A proline near the C-terminus of the target sits at the start of a short helix, its ring offering a small nonpolar surface at one end of the binding site. The rest of the site runs across several strands to a charged loop. The target is a ParE-like toxin domain from a type II toxin-antitoxin system of Gammaproteobacteria, and the binder is a helical minibinder of 75 residues.

Target sequence: MSGELSEAGIEVYESPVFKKALDMLCDEDVAIIEDEIDIIIANPEIGQQKRGDLSYLRVHKFSLNGQQVLLGYNWQEEKLTLHLLMKISTITPKSVARLI

Starting binder: GELISKDEADKRALKLAKKIAKRIKGSKETVIVLHIAMVANLEYPNEGKDLIDVDEIEEMGKPFLKAILKERAAQ

Computed backbone of the complex, before any changes:
Amino acid sequence: MSGELSEAGIEVYESPVFKKALDMLCDEDVAIIEDEIDIIIANPEIGQQKRGDLSYLRVHKFSLNGQQVLLGYNWQEEKLTLHLLMKISTITPKSVARLI
Amino acid sequence: GELISKDEADKRALKLAKKIAKRIKGSKETVIVLHIAMVANLEYPNEGKDLIDVDEIEEMGKPFLKAILKERAAQ
Repeated sequence: MSGELSEAGIEVYESPVFKKALDMLCDEDVAIIEDEIDIIIANPEIGQQKRGDLSYLRVHKFSLNGQQVLLGYNWQEEKLTLHLLMKISTITPKSVARLI
Repeated sequence: GELISKDEADKRALKLAKKIAKRIKGSKETVIVLHIAMVANLEYPNEGKDLIDVDEIEEMGKPFLKAILKERAAQ
């Protein structure tokens, strides 16, 4: 998994789980996800920080075609790591099992 | 059952997510996905409540483990 430089010089990495979730989306939805990634790059502290052992993780919540989506990421030393992408309306045992 | 705060429930859900992930030899992302999913499934039924029944945490985790094992058996 290689990093990609953003326009602002921030390295961007994607986990295998994030890539898998992205591969399930159509091109139009991917474009919206990419716009939200740009929003995170412009303001990396926008996501709500998780607690304890997961405090390295922030979660950005946004709307995609009327559904709330969670984008989990880590921001550290100008490096953005995209960890997960999940639709809240489909957070079920079955959908989670297919993703992981 | 015992009633605990939402913050304590979050911590216990994380411990359960780690236990499930370890059993299925999951990645770091497996823990993250399971934790977020379980917390979301605890919060919606308990919206507007200050306390959560501890038994809900264990009962909520079982369907996730079952689904994961079933999905892997089908591959």

Nothing here was measured in a lab: every structure is predicted, and every effect is judged from the computed interface. Each variant is compared with the parent sequence, the best design up to that point, and mutations always refer to the binder.

Should we expect E29->D to leave binding intact, or change it?

Result: Leave it intact, by prediction, so the parent sequence stays. E29, in the binder's second helix, lies against target S15, V17 and H83 and hydrogen-bonds to H83. The shorter aspartate keeps that bond and the V17 contact, which appears to be enough.

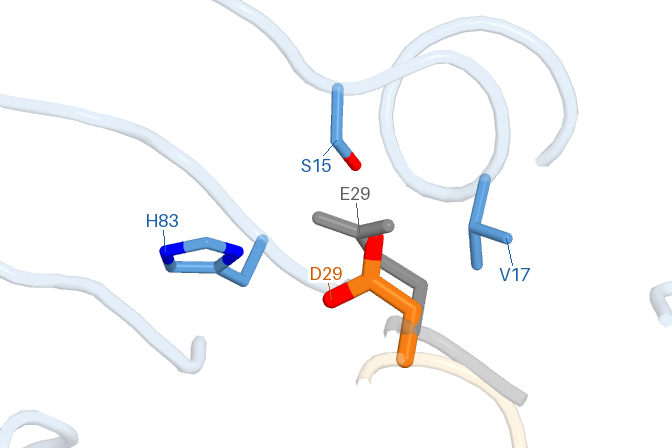
E29->D beside target S15, V17 and H83, with the old side chain gray, the new one orange and target residues blue. The close-ups each come from a single predicted structure, whose polar contacts are dashed; the discussion ignores those that don't recur across predictions.

What is the predicted binding outcome of I32->K?

Result: A reduction, and the mutation is dropped. I32, in the second helix, rests on target Y56, L57 and L84, whereas lysine reaches only Y56. Other contacts rearrange, and binder K18 loses its salt bridge to target D53 and binder E29 its bond to H83. A charged side chain probably suits this nonpolar patch poorly.

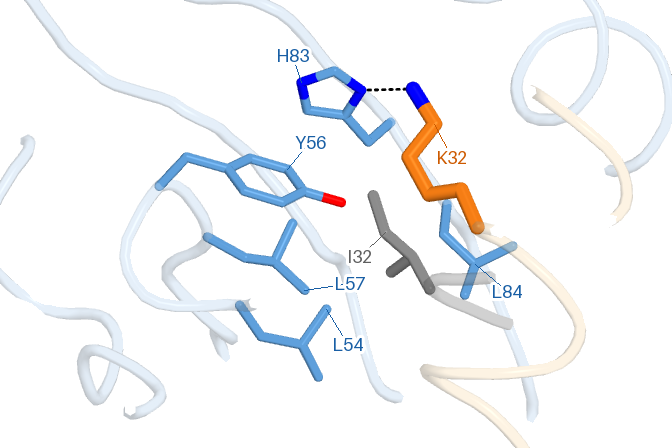
I32->K with target L54, Y56, L57, H83 and L84.

What does A37->K/A67->G/R72->F do to binding?

Result: It greatly weakens predicted binding and is discarded. The variant has no reliable placement on the target. In the parent sequence, A37 grazes target I91 and V96, while in the third helix A67 meets P93 and R72 brushes I100. Lysine may crowd the interface and glycine may loosen the helix, but their effects cannot be separated.

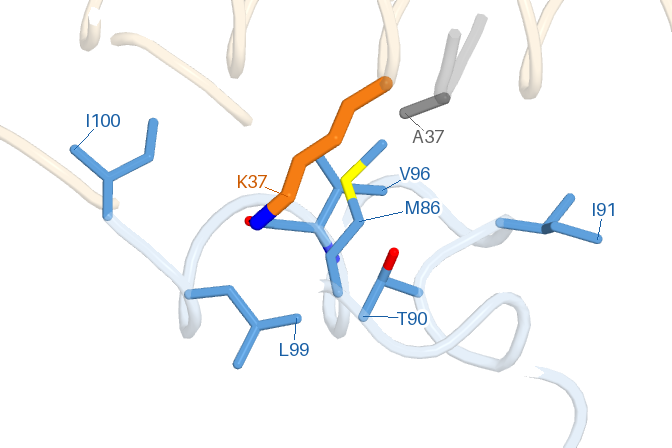
A37->K with target M86, T90, I91, V96, L99 and I100.

Should we expect E29->K to preserve binding, or change it?

Result: Change it for the worse, according to the model, so E29 stays. Lysine makes no lasting target contact, giving up S15, V17 and the hydrogen bond to H83. Since aspartate is tolerated, an acidic group that can accept this bond seems to matter more than length.

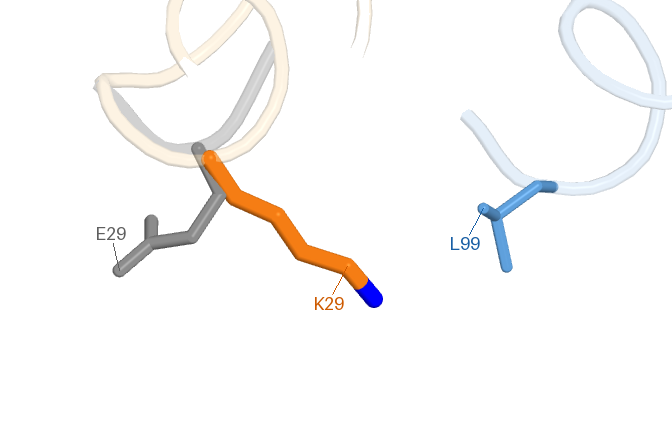
E29->K near target L99, with the old binder laid onto the new pose.

What is the binding outcome of F64->K?

Result: A large predicted reduction, and the variant is rejected. F64, in the third helix, covers target T92, P93 and V96. With lysine there, the model cannot settle on a bound arrangement. Aromatic rings stack well against proline, and this single mutation suggests that the patch anchors the binder.

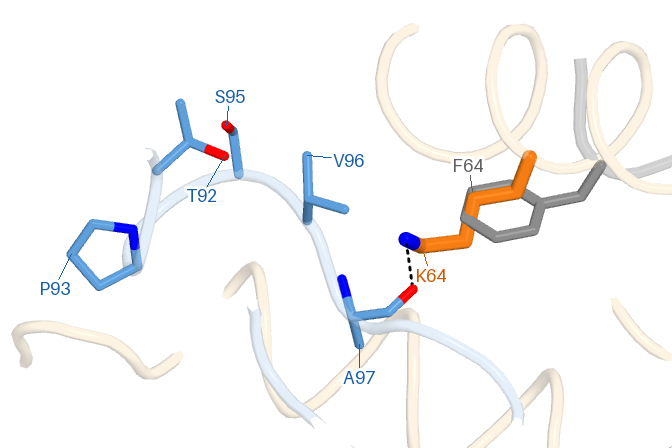
F64->K with target T92, P93, S95, V96 and A97.

What does A37->P/N41->G/F64->M do to binding?

Result: It sharply weakens predicted binding, leaving no dependable model of the complex, and is not kept. Proline and glycine both tend to destabilize helices, and both land in the second helix. The variant also removes the F64 ring and the N41 side chain, which hydrogen-bonds to the backbone of target I91. Any of these could contribute.

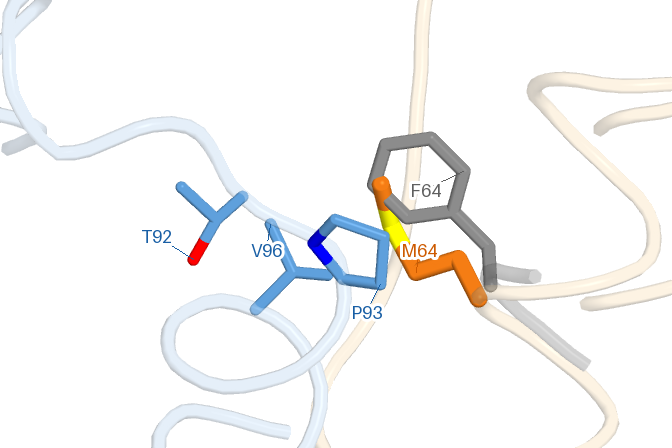
F64->M with target T92, P93 and V96, the variant laid onto the earlier design's pose.

Should we expect K28->L/F64->M/E71->A to leave binding intact, or change it?

Result: Change it for the worse, in the prediction, so the parent sequence stands. L28 meets target Y56 just as K28 does. M64 keeps P93 but loses T92 and V96, and A71 only skims A97, where glutamate reaches both A97 and R98. The missing ring is a plausible cause, though it is not isolated. This variant still docks, so M64 alone probably does not explain the previous collapse.

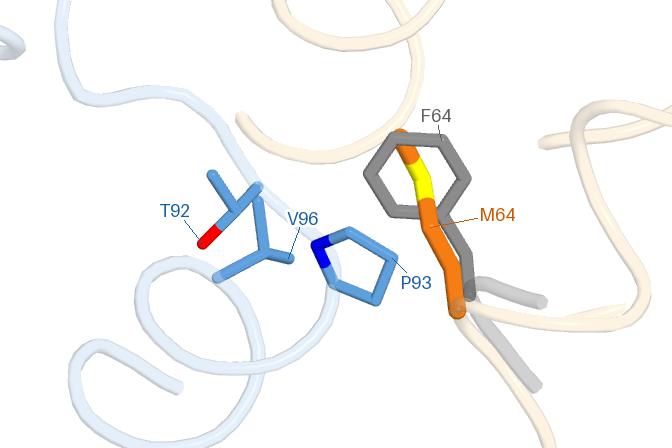
F64->M with target T92, P93 and V96.

What is the binding outcome of N41->Y?

Result: A predicted improvement, and the variant becomes the parent sequence. Position 41 trades its hydrogen bond to the target I91 backbone for broad contact with I91, T92 and P93. Nearby, binder A37 settles against target M86 and V96, while V33 shifts from V96 to V17. A second ring beside the proline seems worth more than the polar bond.

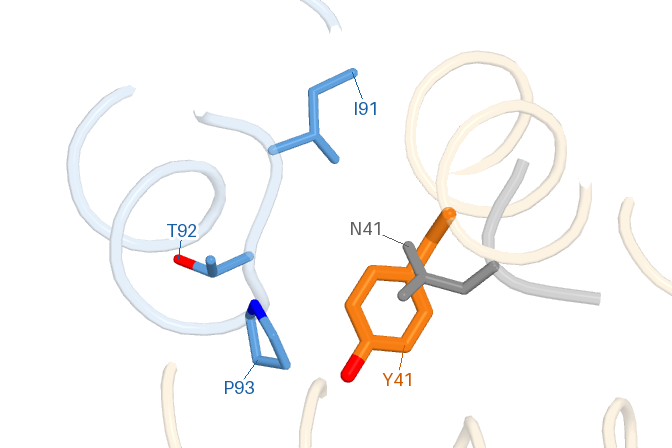
N41->Y with target I91, T92 and P93.

What does Y44->N do to binding?

Result: It strengthens predicted binding and is carried forward. Neither residue, at the end of the second helix, holds any consistent contact with the target, so the contacts do not explain the gain.

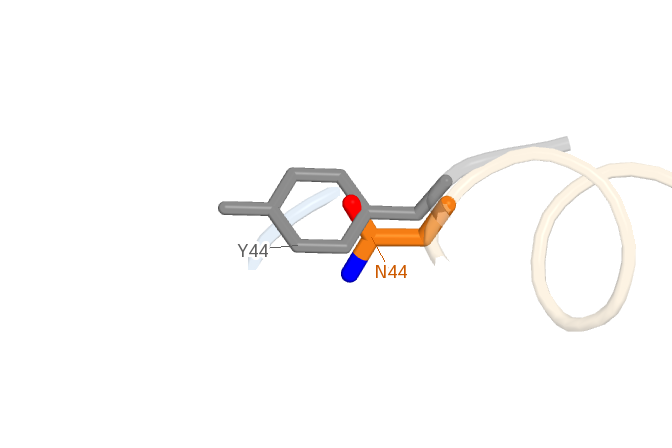
Y44->N, with no target residue close enough to be drawn.

Should we expect H35->F to preserve binding, or change it?

Result: Change it for the better, the model predicts, and F35 is adopted. Histidine at this second-helix position touches target L54, while phenylalanine lies against K50 and L57. The less polar ring likely suits leucine and the hydrocarbon stem of lysine. Binder D10 exchanges a salt bridge with target K50 for a hydrogen bond to the R51 backbone, L14 gains G52 and D53, and K28 and I32 leave Y56.

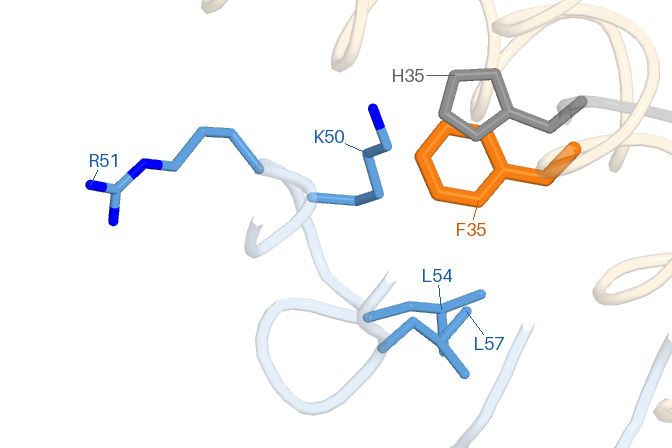
H35->F with target K50, R51, L54 and L57.

What is the binding outcome of S27->D/A40->Q/I57->V?

Result: A computed improvement, and all three mutations are kept. Binder positions 27, in a loop, and 57, in the third helix, stay clear of the target. A40, in the second helix, scarcely reaches target L70 and I91, but glutamine fits against L70, I88 and I91 and hydrogen-bonds to K61. That makes Q40 the likeliest contributor, although it is not tested alone.

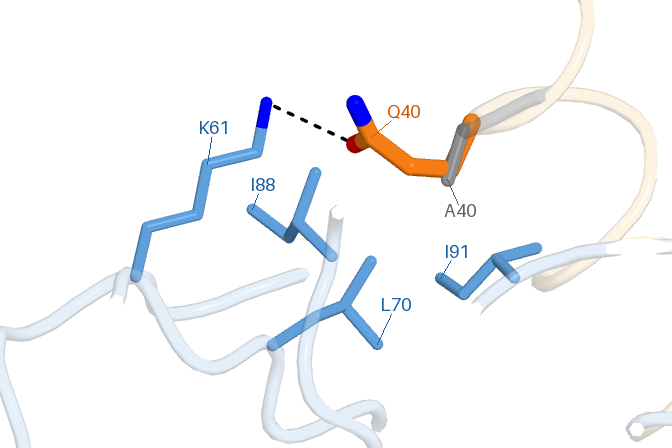
A40->Q with target K61, L70, I88 and I91.

What does D10->E/L14->A/P63->D do to binding?

Result: It strengthens predicted binding, giving a new parent sequence. In the first helix, E10 keeps the bond to the target R51 backbone and adds a salt bridge to K50, plausibly through its longer reach. A14 gives up most of leucine's contact with G52, D53 and L54, while D63 meets target P93 as proline does. The gain belongs to the set as a whole.

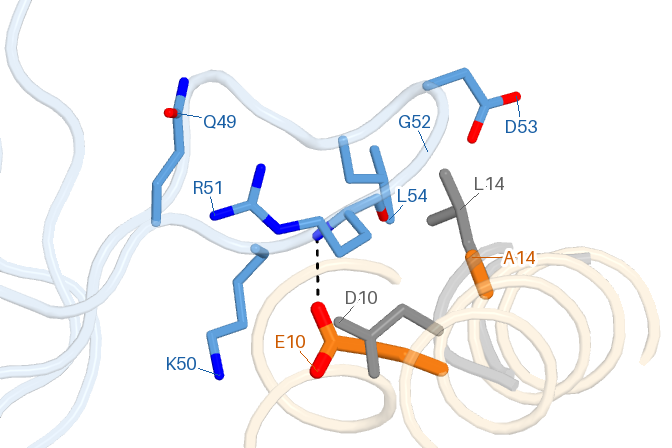
D10->E and L14->A with target Q49, K50, R51, G52, D53 and L54.

Should we expect E71->A to leave binding intact, or change it?

Result: Leave it intact, by prediction, and the parent sequence is retained. Alanine loses target R98 and hardly reaches A97, so these third-helix contacts seem dispensable. This also hints that the earlier loss with K28->L/F64->M/E71->A comes from the other mutations, though the parent sequence differs.

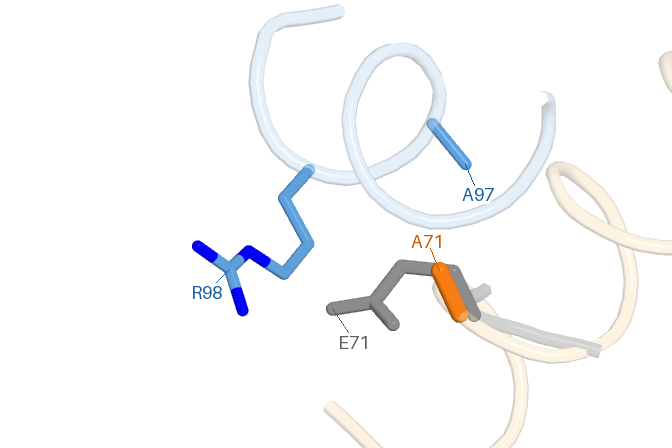
E71->A with target A97 and R98.

What is the binding outcome of D7->E/F64->D/A67->E?

Result: A steep predicted reduction, with no credible bound structure, so the variant is set aside. In the parent sequence, D7 touches target R51, and F64 and A67 both cover P93. Two acids on that nonpolar patch are the likely problem, in line with F64->K, but no mutation is isolated here.

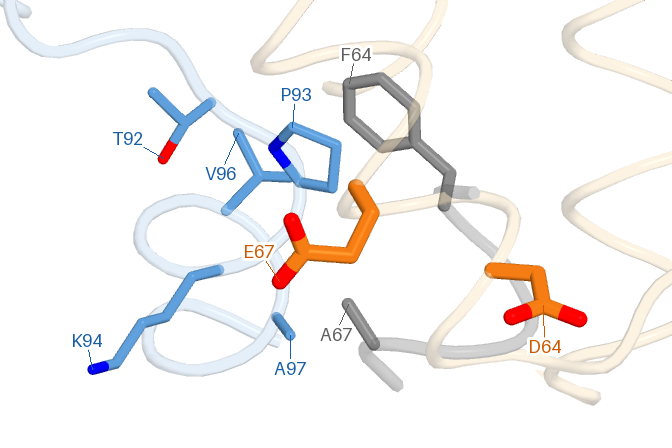
F64->D and A67->E with target T92, P93, K94, V96 and A97, the variant laid onto the earlier design's pose.

What does I32->L do to binding?

Result: It weakens predicted binding, so I32 remains. Leucine keeps isoleucine's current partners, target L57 and H83, and adds Y56, while binder E71 gains a salt bridge to R98. These contacts do not account for the loss. With lysine also worse, the site may prefer isoleucine's shape as well as its nonpolar character.

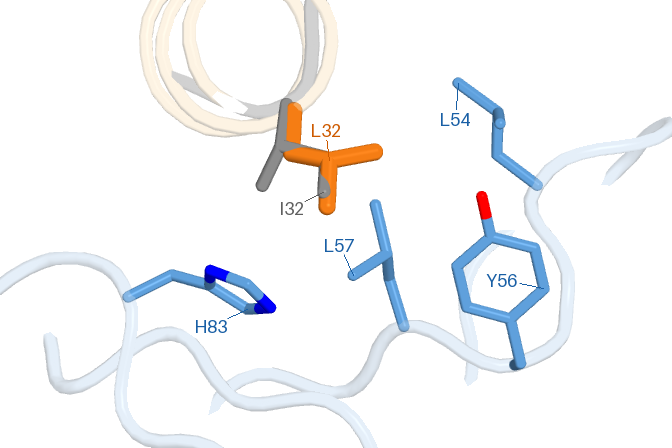
I32->L with target L54, Y56, L57 and H83.

Should we expect E71->D to preserve binding, or change it?

Result: Preserve it, according to the model, and the parent sequence is unchanged. Aspartate keeps target A97 but falls short of R98. As with alanine, losing the arginine seems to cost little.

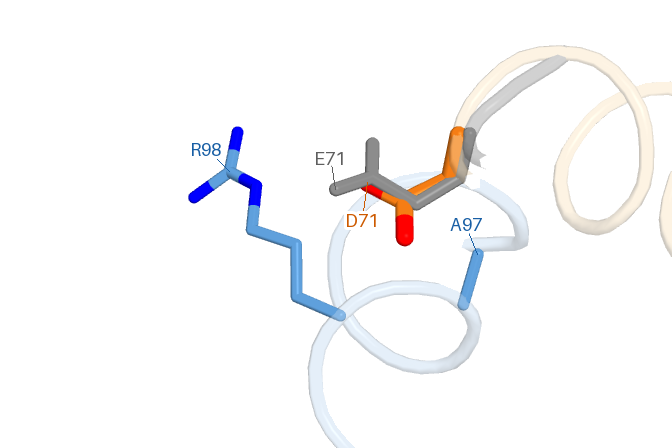
E71->D with target A97 and R98.

What is the binding outcome of F35->Q?

Result: A predicted reduction, so F35 stays. Phenylalanine now spans target K50, L54 and L57, whereas glutamine touches only L54, as histidine did. New contacts from binder I32 to Y56 and E71 to R98 do not compensate. Both polar residues fare worse than phenylalanine, suggesting a need for a broad nonpolar face.

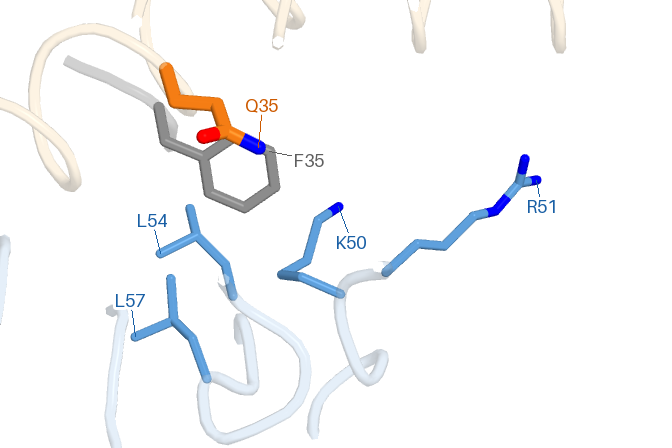
F35->Q with target K50, R51, L54 and L57.

The best design carries D10->E/L14->A/S27->D/H35->F/A40->Q/N41->Y/Y44->N/I57->V/P63->D. It is predicted to bind far better than the starting binder, and its interface is modelled with confidence.

Final binder: GELISKDEAEKRAAKLAKKIAKRIKGDKETVIVLFIAMVQYLENPNEGKDLIDVDEVEEMGKDFLKAILKERAAQ

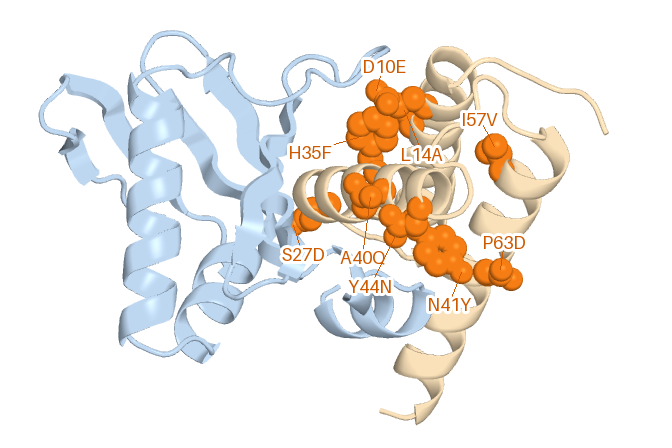
The final complex, with the target pale blue, the binder pale orange and side chains that differ from the start as orange spheres.

Against this target, the predictions favor aromatic cover around P93, supplied by binder F64 and Y41. They favor phenylalanine at binder position 35, against target K50, L54 and L57, and isoleucine at 32, beside L57 and H83. Binder V33, L34, I36, A37 and I68 complete the nonpolar surface.

Among polar contacts, they favor an acid at binder position 29 for target H83. Q40 reaching target K61 and E10 reaching K50 also look useful, though each arrives with other mutations, and position 71 tolerates smaller residues. The predictions argue against lysine at 29, 32 or 64, leucine at 32 and polar residues at 35. Less certainly, they also disfavor other replacements for F64, anything bulky at 37, and proline or glycine within the contacting helices.